# Side-chain recognition between a minibinder and a DUF4142 protein

A helical surface that mixes hydrocarbon with charge sets a binder two tasks at once: it must cover the nonpolar side chains, and it must compensate any charged groups that it strips of water. The DUF4142 domain-containing protein from Alcaligenaceae presented such a site, with leucine, alanine, valine and threonine lying among acidic and basic residues.

Target sequence: MSLATPWAFAQKPPAAASAQQPQKLDSADRTFLDDAARAGLFELEGSKLAQQKSKSADIKTFADRMIKDHTAMGQQLAALAKSKNYQLPTEPGTTQKLELKALDVADTSFDTKFAERIGANAHTHAVNVFSDAAKGAKDADVQAFAKKYLPMMKEHLRLAEGLEGRAARAPTGRFDTPAR

Starting minibinder, 93 residues: PDRKEFLLLLAWLVEDLRRFLQRYPERASPEIEEAFLALAEFLLAVFDEGEQDPPPRFRRGVRVARRFVRLYDSPEFRFGGAGPYFDFVDRNF

This is the structural model for those sequences.
Amino acid sequence: MSLATPWAFAQKPPAAASAQQPQKLDSADRTFLDDAARAGLFELEGSKLAQQKSKSADIKTFADRMIKDHTAMGQQLAALAKSKNYQLPTEPGTTQKLELKALDVADTSFDTKFAERIGANAHTHAVNVFSDAAKGAKDADVQAFAKKYLPMMKEHLRLAEGLEGRAARAPTGRFDTPAR
Amino acid sequence: PDRKEFLLLLAWLVEDLRRFLQRYPERASPEIEEAFLALAEFLLAVFDEGEQDPPPRFRRGVRVARRFVRLYDSPEFRFGGAGPYFDFVDRNF
Repeated sequence: MSLATPWAFAQKPPAAASAQQPQKLDSADRTFLDDAARAGLFELEGSKLAQQKSKSADIKTFADRMIKDHTAMGQQLAALAKSKNYQLPTEPGTTQKLELKALDVADTSFDTKFAERIGANAHTHAVNVFSDAAKGAKDADVQAFAKKYLPMMKEHLRLAEGLEGRAARAPTGRFDTPAR
Repeated sequence: PDRKEFLLLLAWLVEDLRRFLQRYPERASPEIEEAFLALAEFLLAVFDEGEQDPPPRFRRGVRVARRFVRLYDSPEFRFGGAGPYFDFVDRNF
């Protein structure tokens, strides 16, 4: 999976250089753990914003589902990382923080940008990240985790694409950017 | 457009540039990745702390991003609206 993701650009060392960093996890498995953790944090923060800012029932229903599912998956990811003595990121990456800030200050474009960025874009990337780990993770527990949650990422993407179509029909001012 | 709206559009343009690299990872380089990070970090600081002088790192990032957009703008991935946003950055930062 590409390291050009927001996680890769915003990577910071853990708060403490600690002997708990396991030397035996492959670098790709470590990258998956970091990417999954940051994606979950991004989804949680973005969905909490939607509960506060959106007036759309569809957006709020999707956000409720994201909070529930990413909280549960995040607990399992934390347990996996603990079993490997691996410290997960505790905050989103820098570009994810920028997106969250832009959503936080957005007014008329909130629903459209939420559906596009928290919904579709993030989950398109997550499906790729989880699929790669499900196929190729070296650590058996990492691979099992990716296999377990890949269907959930795919279902979230399906929901997000439906949501994006409905939100895009609302009148907004917009900057025309290339489609994905 | 007011300054807040313009900053929002520029922030989303920065993410679209990063999505381009997700789709075309062979076009990534340390120079391009540093440029997009420098843009993201400065914009985040402006949103969080307000106006401040852009550091040399940000200005270099703008130059690199402009070159990148000129090189890869296409019907498949349009950056054609990015010029005015970089012009706004030059005038205001």

In the starting model, binder helices 1 and 2 lay against the target from Thr94 to Asp107, and helix 1 also reached the stretch from Lys113 to His125. Other contacts involved the target's tail around Phe175. All structures and effects described here came from computation, not from experiment. Each trial was made from, and compared with, the best design up to that point, called the reference.

## Phenylalanine in place of Leu8, aspartate in place of Trp12

This variant was predicted to engage the target far less strongly than the reference did. On binder helix 1, Leu8 had rested against target Ala102 and Val105, and Trp12 against target Ala102, Lys113 and Arg117. The variant could not be placed reliably, and the effect of enlarging one side chain could not be separated from that of charging the other.

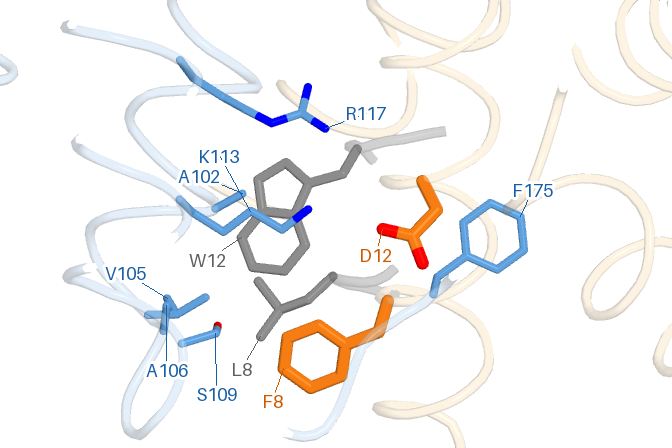
Phenylalanine in place of Leu8 and aspartate in place of Trp12, overlaid on the reference pose, with old side chains gray, new ones orange, and target residues including Ala102, Val105, Lys113 and Arg117 blue. Only one of the repeated predictions is pictured each time, with dashes for its possible hydrogen bonds; the text counts only contacts that most of the models share.

## Aspartate in place of Leu8, isoleucine in place of Phe47

These replacements greatly weakened predicted binding. Binder Leu8 and Phe47, the latter on helix 2, had converged on target Val105, with the ring also covering target Leu98 and Lys101. No dependable pose emerged. Burying a carboxylate against hydrocarbon was probably costly, although losing the ring may also have mattered.

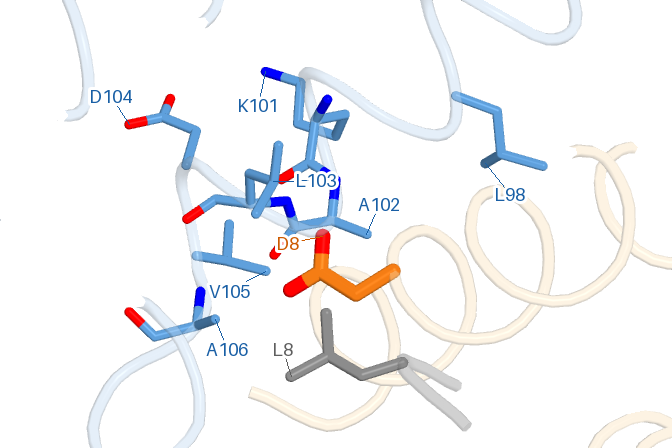
Aspartate in place of Leu8, overlaid on the reference pose near target Ala102 and Val105.

## Proline in place of Ala40, glycine in place of Glu41

Computationally, the binder carrying this pair bound very unfavorably compared with the reference. Binder Ala40 and Glu41 had touched target Thr95 and Thr94, respectively, whereas the variant found no well-defined position. Proline lacks a backbone amide hydrogen and glycine adds flexibility, so together they may have destabilized helix 2.

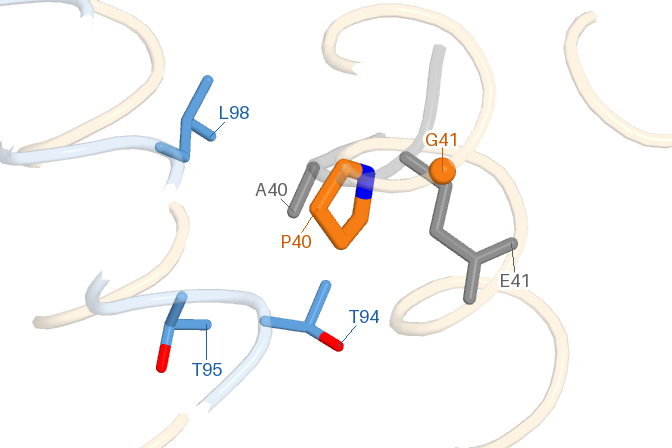
Proline in place of Ala40 and glycine in place of Glu41, with target Thr94, Thr95 and Leu98.

## Tyrosine in place of Asp16, histidine in place of Gln22

In the model, this variant behaved as a severely compromised binder. On helix 1, Asp16 had formed a salt bridge with target Arg117, despite lying close to target Glu116, and binder Gln22 had leaned on target His125. Loss of the ion pair was a plausible cause, but the new pose was uncertain and neither replacement was isolated.

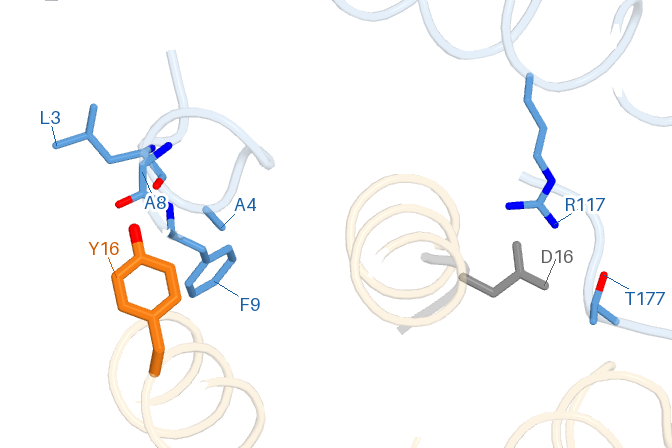
Tyrosine in place of Asp16, overlaid on the reference pose near target Phe9, Arg117 and Thr177.

## Aspartate in place of Trp12, phenylalanine in place of Arg78

Relative to the reference, predicted binding persisted about unchanged. Binder Asp12 exchanged the packing of the indole for salt bridges with target Lys113 and Arg117. In a binder loop, Arg78 had lain against target Pro178, while Phe78 only grazed target Arg174. The pose shifted, and binder Asp16 lost its bridge to target Arg117. Gains and losses may have cancelled, and the pair was not retained.

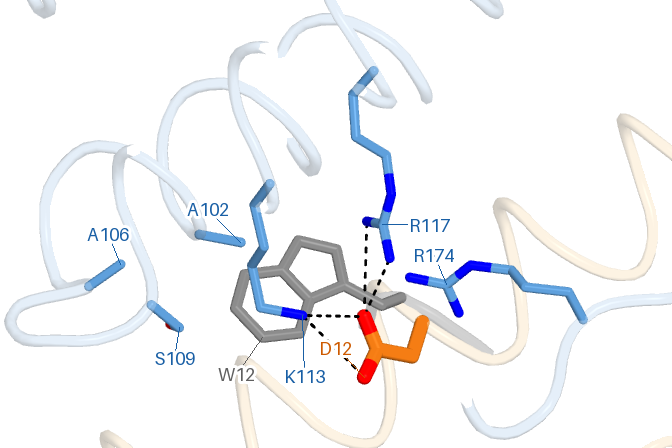
Aspartate in place of Trp12, with target Ala102, Lys113 and Arg117.

## Threonine in place of Asp16, isoleucine in place of Glu76

This variant was computed to engage the target much more weakly than the reference did, and it had no trustworthy pose. Binder Glu76, in a loop, had made no lasting contact with the target. Suspicion therefore fell on position 16, where threonine could not form an ion pair with target Arg117, though an indirect effect of the loop remained possible.

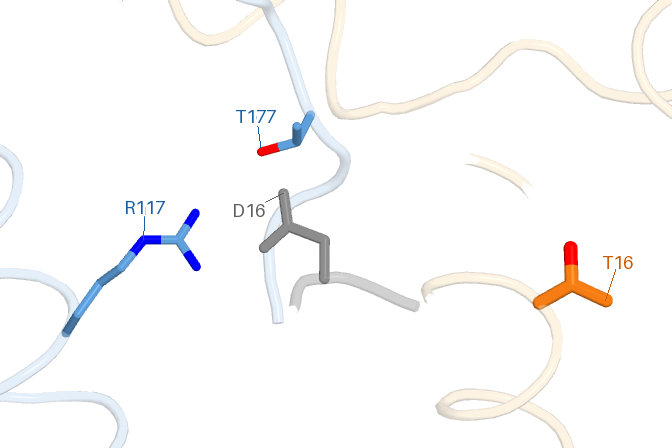
Threonine in place of Asp16, overlaid on the reference pose near target Arg117 and Thr177.

## Isoleucine in place of Asp16

This replacement alone sharply weakened predicted binding and left the binder's placement unresolved. Aromatic, small polar and aliphatic residues at binder position 16 had now all accompanied large losses. Each lacked the carboxylate, which suggested that the starting interface depended on an acidic partner for target Arg117.

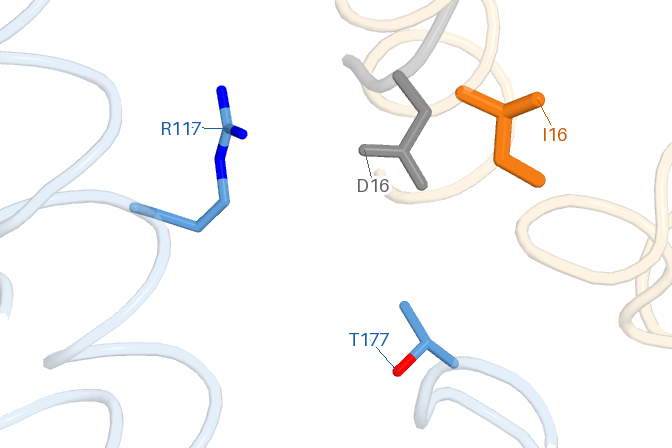
Isoleucine in place of Asp16, with target Arg117 and Thr177.

## Tyrosine in place of Glu15, isoleucine in place of Phe36

Computationally, this binder bound favorably compared with the reference. On helix 1, Glu15 had pressed against the like-charged target Glu99. In a shifted pose, Tyr15 spread over target Phe42, Thr95, Gln96 and Glu99. On helix 2, Phe36 had lacked a steady partner, and Ile36 merely brushed target Thr95. Relief of repulsion and broader packing by the tyrosine offered the likelier explanation, but the gain belonged to the pair, and both were carried into the new reference.

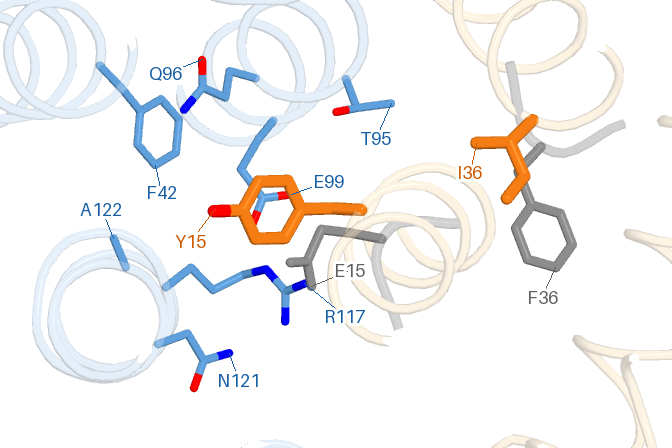
Tyrosine in place of Glu15 and isoleucine in place of Phe36, with target Phe42, Thr95, Gln96 and Glu99.

## Aspartate in place of Trp12

This variant behaved as a greatly improved binder in the prediction and became the reference. Binder Trp12 had lain across target Glu99, Ala102, Leu103, Lys113 and Arg117. The much smaller Asp12 formed salt bridges with the lysine and arginine, suggesting that matching their charge was worth more than covering them.

The pose shifted again. Binder Tyr15 left target Phe42, Thr95 and Gln96 to hydrogen-bond with target Glu116, and binder Val14 reached target Thr95. The same aspartate had brought no net gain alongside Phe8 or Phe78 in the starting design, so its benefit apparently depended on the rest of the binder.

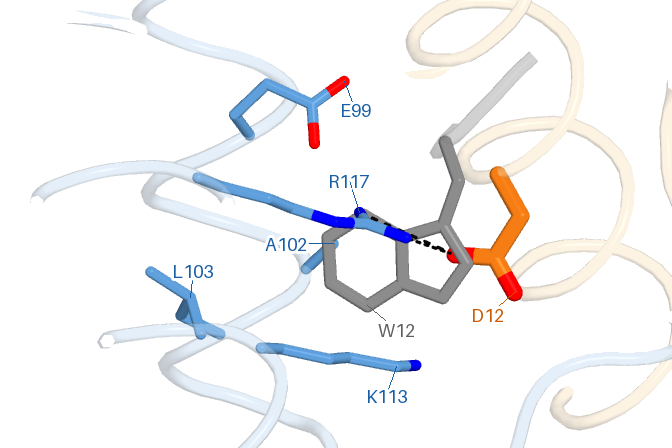
Aspartate in place of Trp12, with target Glu99, Ala102, Leu103, Lys113 and Arg117.

## Glutamate in place of Gln22

Predicted binding remained at about the level of the reference. Like the glutamine, binder Glu22 hydrogen-bonded to target Asn121 and rested on target His125. It lost the bond to that asparagine's backbone, as might be expected when an amide donor is removed. That bond seemed to contribute little, and Gln22 was kept.

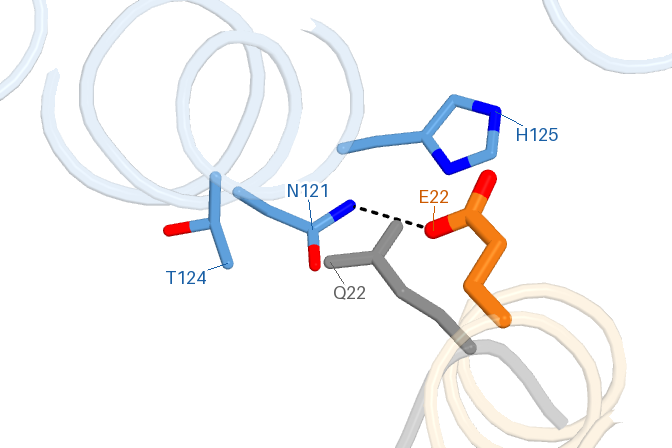
Glutamate in place of Gln22, with target Asn121, Thr124 and His125.

## Serine in place of Leu10, isoleucine in place of Leu43

This variant was predicted to engage the target more strongly than the reference did, and both replacements were carried forward. On helix 1, Leu10 had made no steady contact, and Ser10 only skimmed target Leu98. On helix 2, Ile43 sat against that same leucine, as Leu43 had done.

These local contacts did not explain the gain. Elsewhere, binder Leu7 settled onto target Lys101, Ala102 and Val105, while binder Lys4 and Gln22 lost hydrogen bonds to the target backbone. Subtle repacking may have been responsible, but neither replacement could be credited alone.

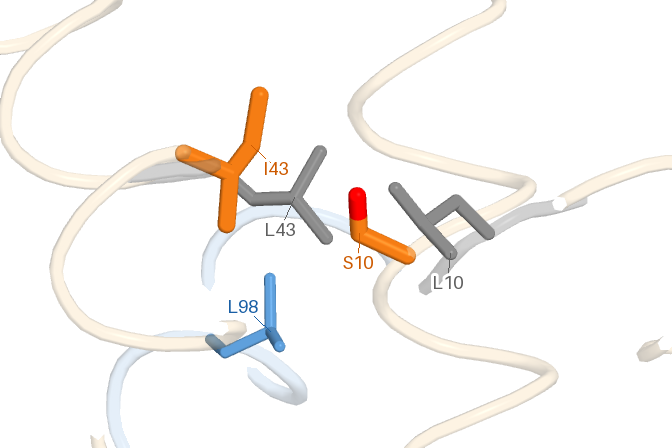
Serine in place of Leu10 and isoleucine in place of Leu43, with target Leu98.

## Phenylalanine in place of Tyr15

Removing the hydroxyl left predicted binding essentially unchanged. Binder Phe15 gave up the hydrogen bond to target Glu116, but its ring stayed against target Glu116, Arg117 and Asn121 and also met target Glu99. Ring packing thus appeared to matter more than the hydrogen bond. The reference kept its tyrosine.

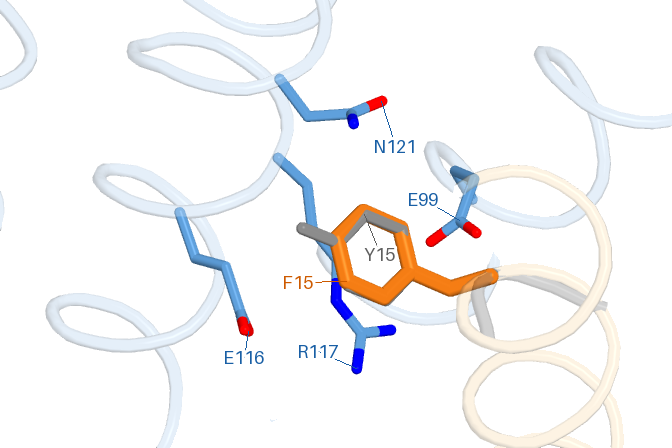
Phenylalanine in place of Tyr15, with target Glu99, Glu116, Arg117 and Asn121.

## Lysine in place of Tyr15, leucine in place of Arg18

Computationally, the binder carrying these helix 1 replacements bound unfavorably compared with the reference. Binder Lys15 formed a salt bridge with target Glu116 but brought positive charge close to target Arg117. Binder Leu18 still touched target Thr95, without the arginine's hydrogen bond. Repulsion and loss of the ring may have outweighed the new ion pair, although position 18 could equally have been responsible.

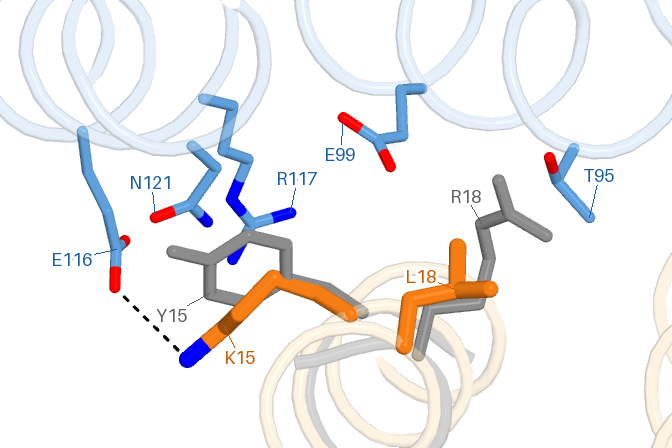
Lysine in place of Tyr15 and leucine in place of Arg18, with target Thr95, Glu116 and Arg117.

## Phenylalanine in place of Tyr15, methionine in place of Gln22

As modelled, this variant was roughly equivalent to the reference and did not displace it. Binder Phe15 again preserved the ring contacts. Binder Met22 kept the glutamine's contact with target His125 and extended to target Thr124, without evident reward. Position 22 seemed to accept flexible side chains of quite different polarity.

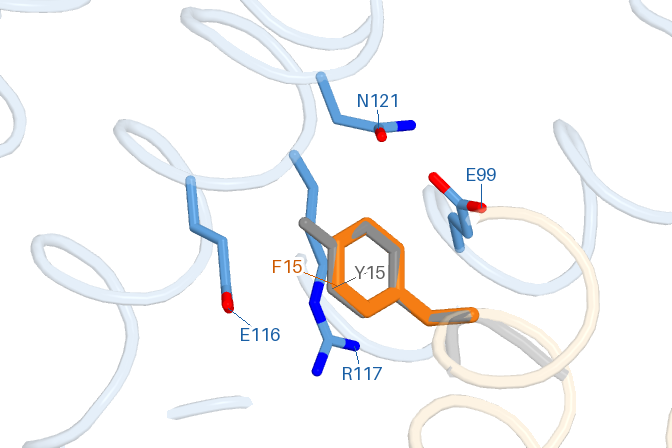
Phenylalanine in place of Tyr15, among target Glu99, Glu116, Arg117 and Asn121.

## Tyrosine in place of Asp48

Relative to the reference, computed binding held about steady. Asp48, on binder helix 2, had formed a salt bridge with target Lys101, which the tyrosine scarcely reached. Binder Leu44 also lost touch with that lysine. An ion pair can do little more than repay the cost of desolvating its partners, as may have happened here. The replacement was not adopted.

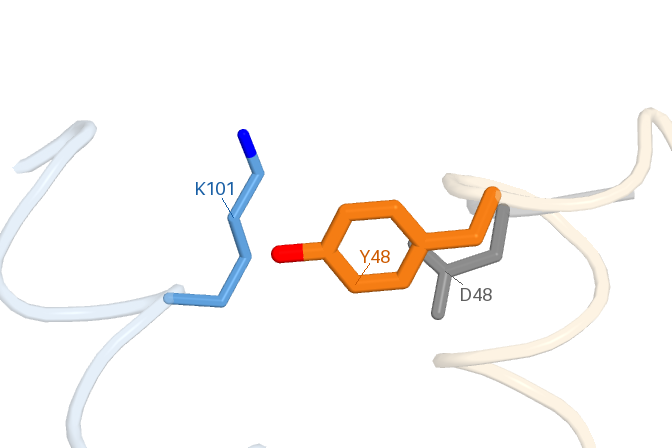
Tyrosine in place of Asp48, with target Lys101.

## Phenylalanine in place of Tyr15, alanine in place of Leu44

This variant was predicted to engage the target about as strongly as the reference, which was retained. Binder Phe15 packed as before. On helix 2, Leu44 had lain along target Lys97 and Lys101, whereas alanine made no steady contact. Binder Gln22 gained a hydrogen bond to target Asn121, and binder Arg18 lost its own to target Thr95. Since Phe15 alone had been neutral, the leucine appeared dispensable.

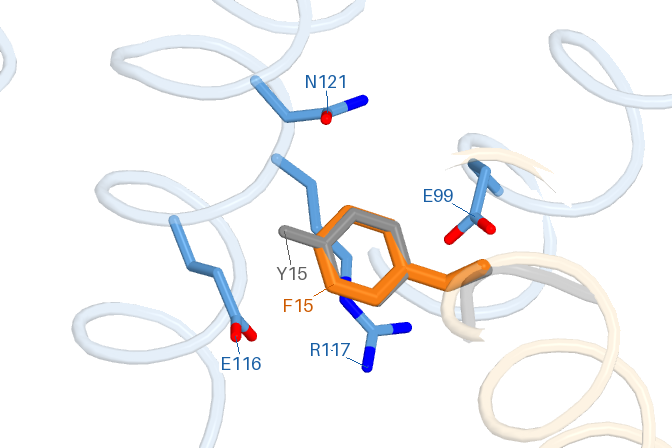
Phenylalanine in place of Tyr15, beside target Glu99, Glu116, Arg117 and Asn121.

## Isoleucine in place of Arg18

This replacement greatly weakened predicted binding. Binder Arg18 had both lain against and hydrogen-bonded to target Thr95, and without it no reliable pose was found. The hydrogen bond alone was an inadequate explanation, since the preceding variant had lost it at no net cost. The arginine's reach or charge, which leucine also lacked, may have mattered more.

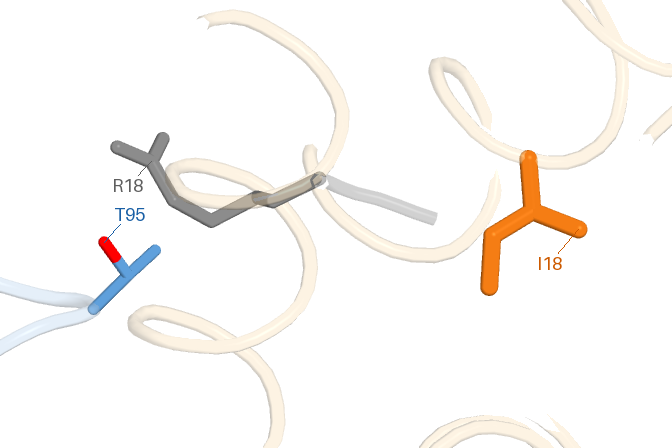
Isoleucine in place of Arg18, overlaid on the reference pose near target Thr95.

## Tyrosine in place of Leu7, tryptophan in place of Asp12

Computationally, this binder bound far less favorably than the reference. On helix 1, Tyr7 lost the leucine's hold on target Lys101, Ala102 and Val105. Binder Trp12 covered target Ala102, Lys113 and Arg117 but could not form salt bridges. The pose shifted, bringing binder Arg19, Phe20 and Arg23 onto target Phe175. The loss agreed with the earlier preference for aspartate, although the tyrosine's share was unknown.

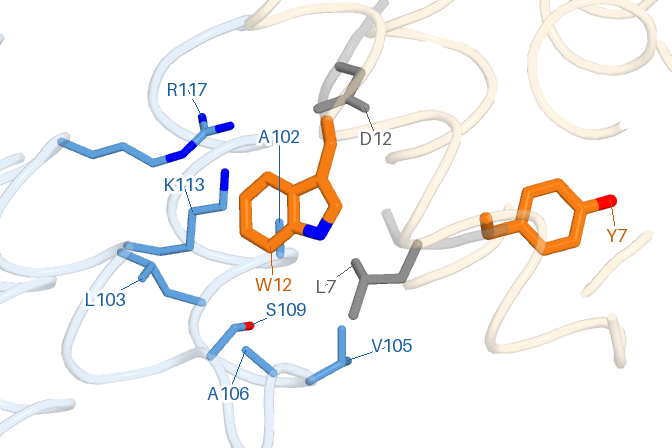
Tyrosine in place of Leu7 and tryptophan in place of Asp12, with target Ala102, Val105, Lys113 and Arg117.

## What the target favored in a binder

The best design carried Ser10, Asp12, Tyr15, Ile36 and Ile43. It was predicted to bind far better than the starting design, through a confidently modelled interface.

Final sequence: PDRKEFLLLSADLVYDLRRFLQRYPERASPEIEEAILALAEFILAVFDEGEQDPPPRFRRGVRVARRFVRLYDSPEFRFGGAGPYFDFVDRNF

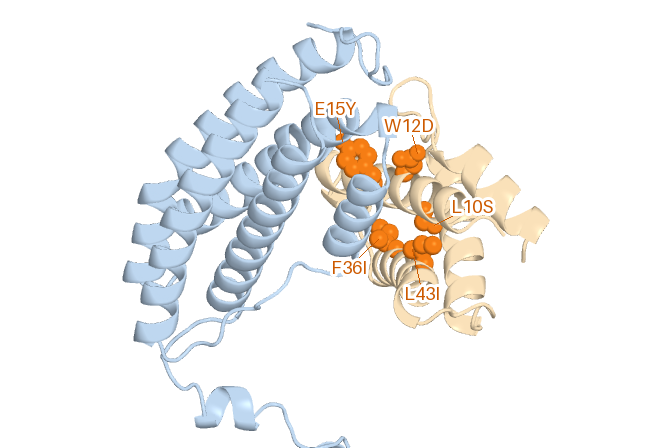
The whole final complex, with the target pale blue, the binder pale orange and side chains that differ from the start as orange spheres.

The predictions favored an interface carried mainly by binder helix 1: aspartate at position 12 facing target Lys113 and Arg117, tyrosine or phenylalanine at 15 against target Glu116, Arg117 and Asn121, and arginine at 18 beside target Thr95. Binder Leu7, Leu8, Ala11, Val14 and Ile43 supplied aliphatic cover for target Leu98, Ala102 and Val105, although none was tested alone. Binder positions 22, 44 and 48 allowed more latitude.

The predictions disfavored aliphatic residues at binder position 18 and, in the starting design, removal of Asp16, which was retained but made no steady contact in the final complex. Paired replacements also cautioned, less directly, against charge at position 15, aromatic bulk at 7 or 8, an acid at 8, and helix-breaking residues at 40 and 41. Overall, the models preferred a carboxylate where the target's positive charges clustered, a neutral ring where its charges were mixed, and hydrocarbon over its nonpolar patch.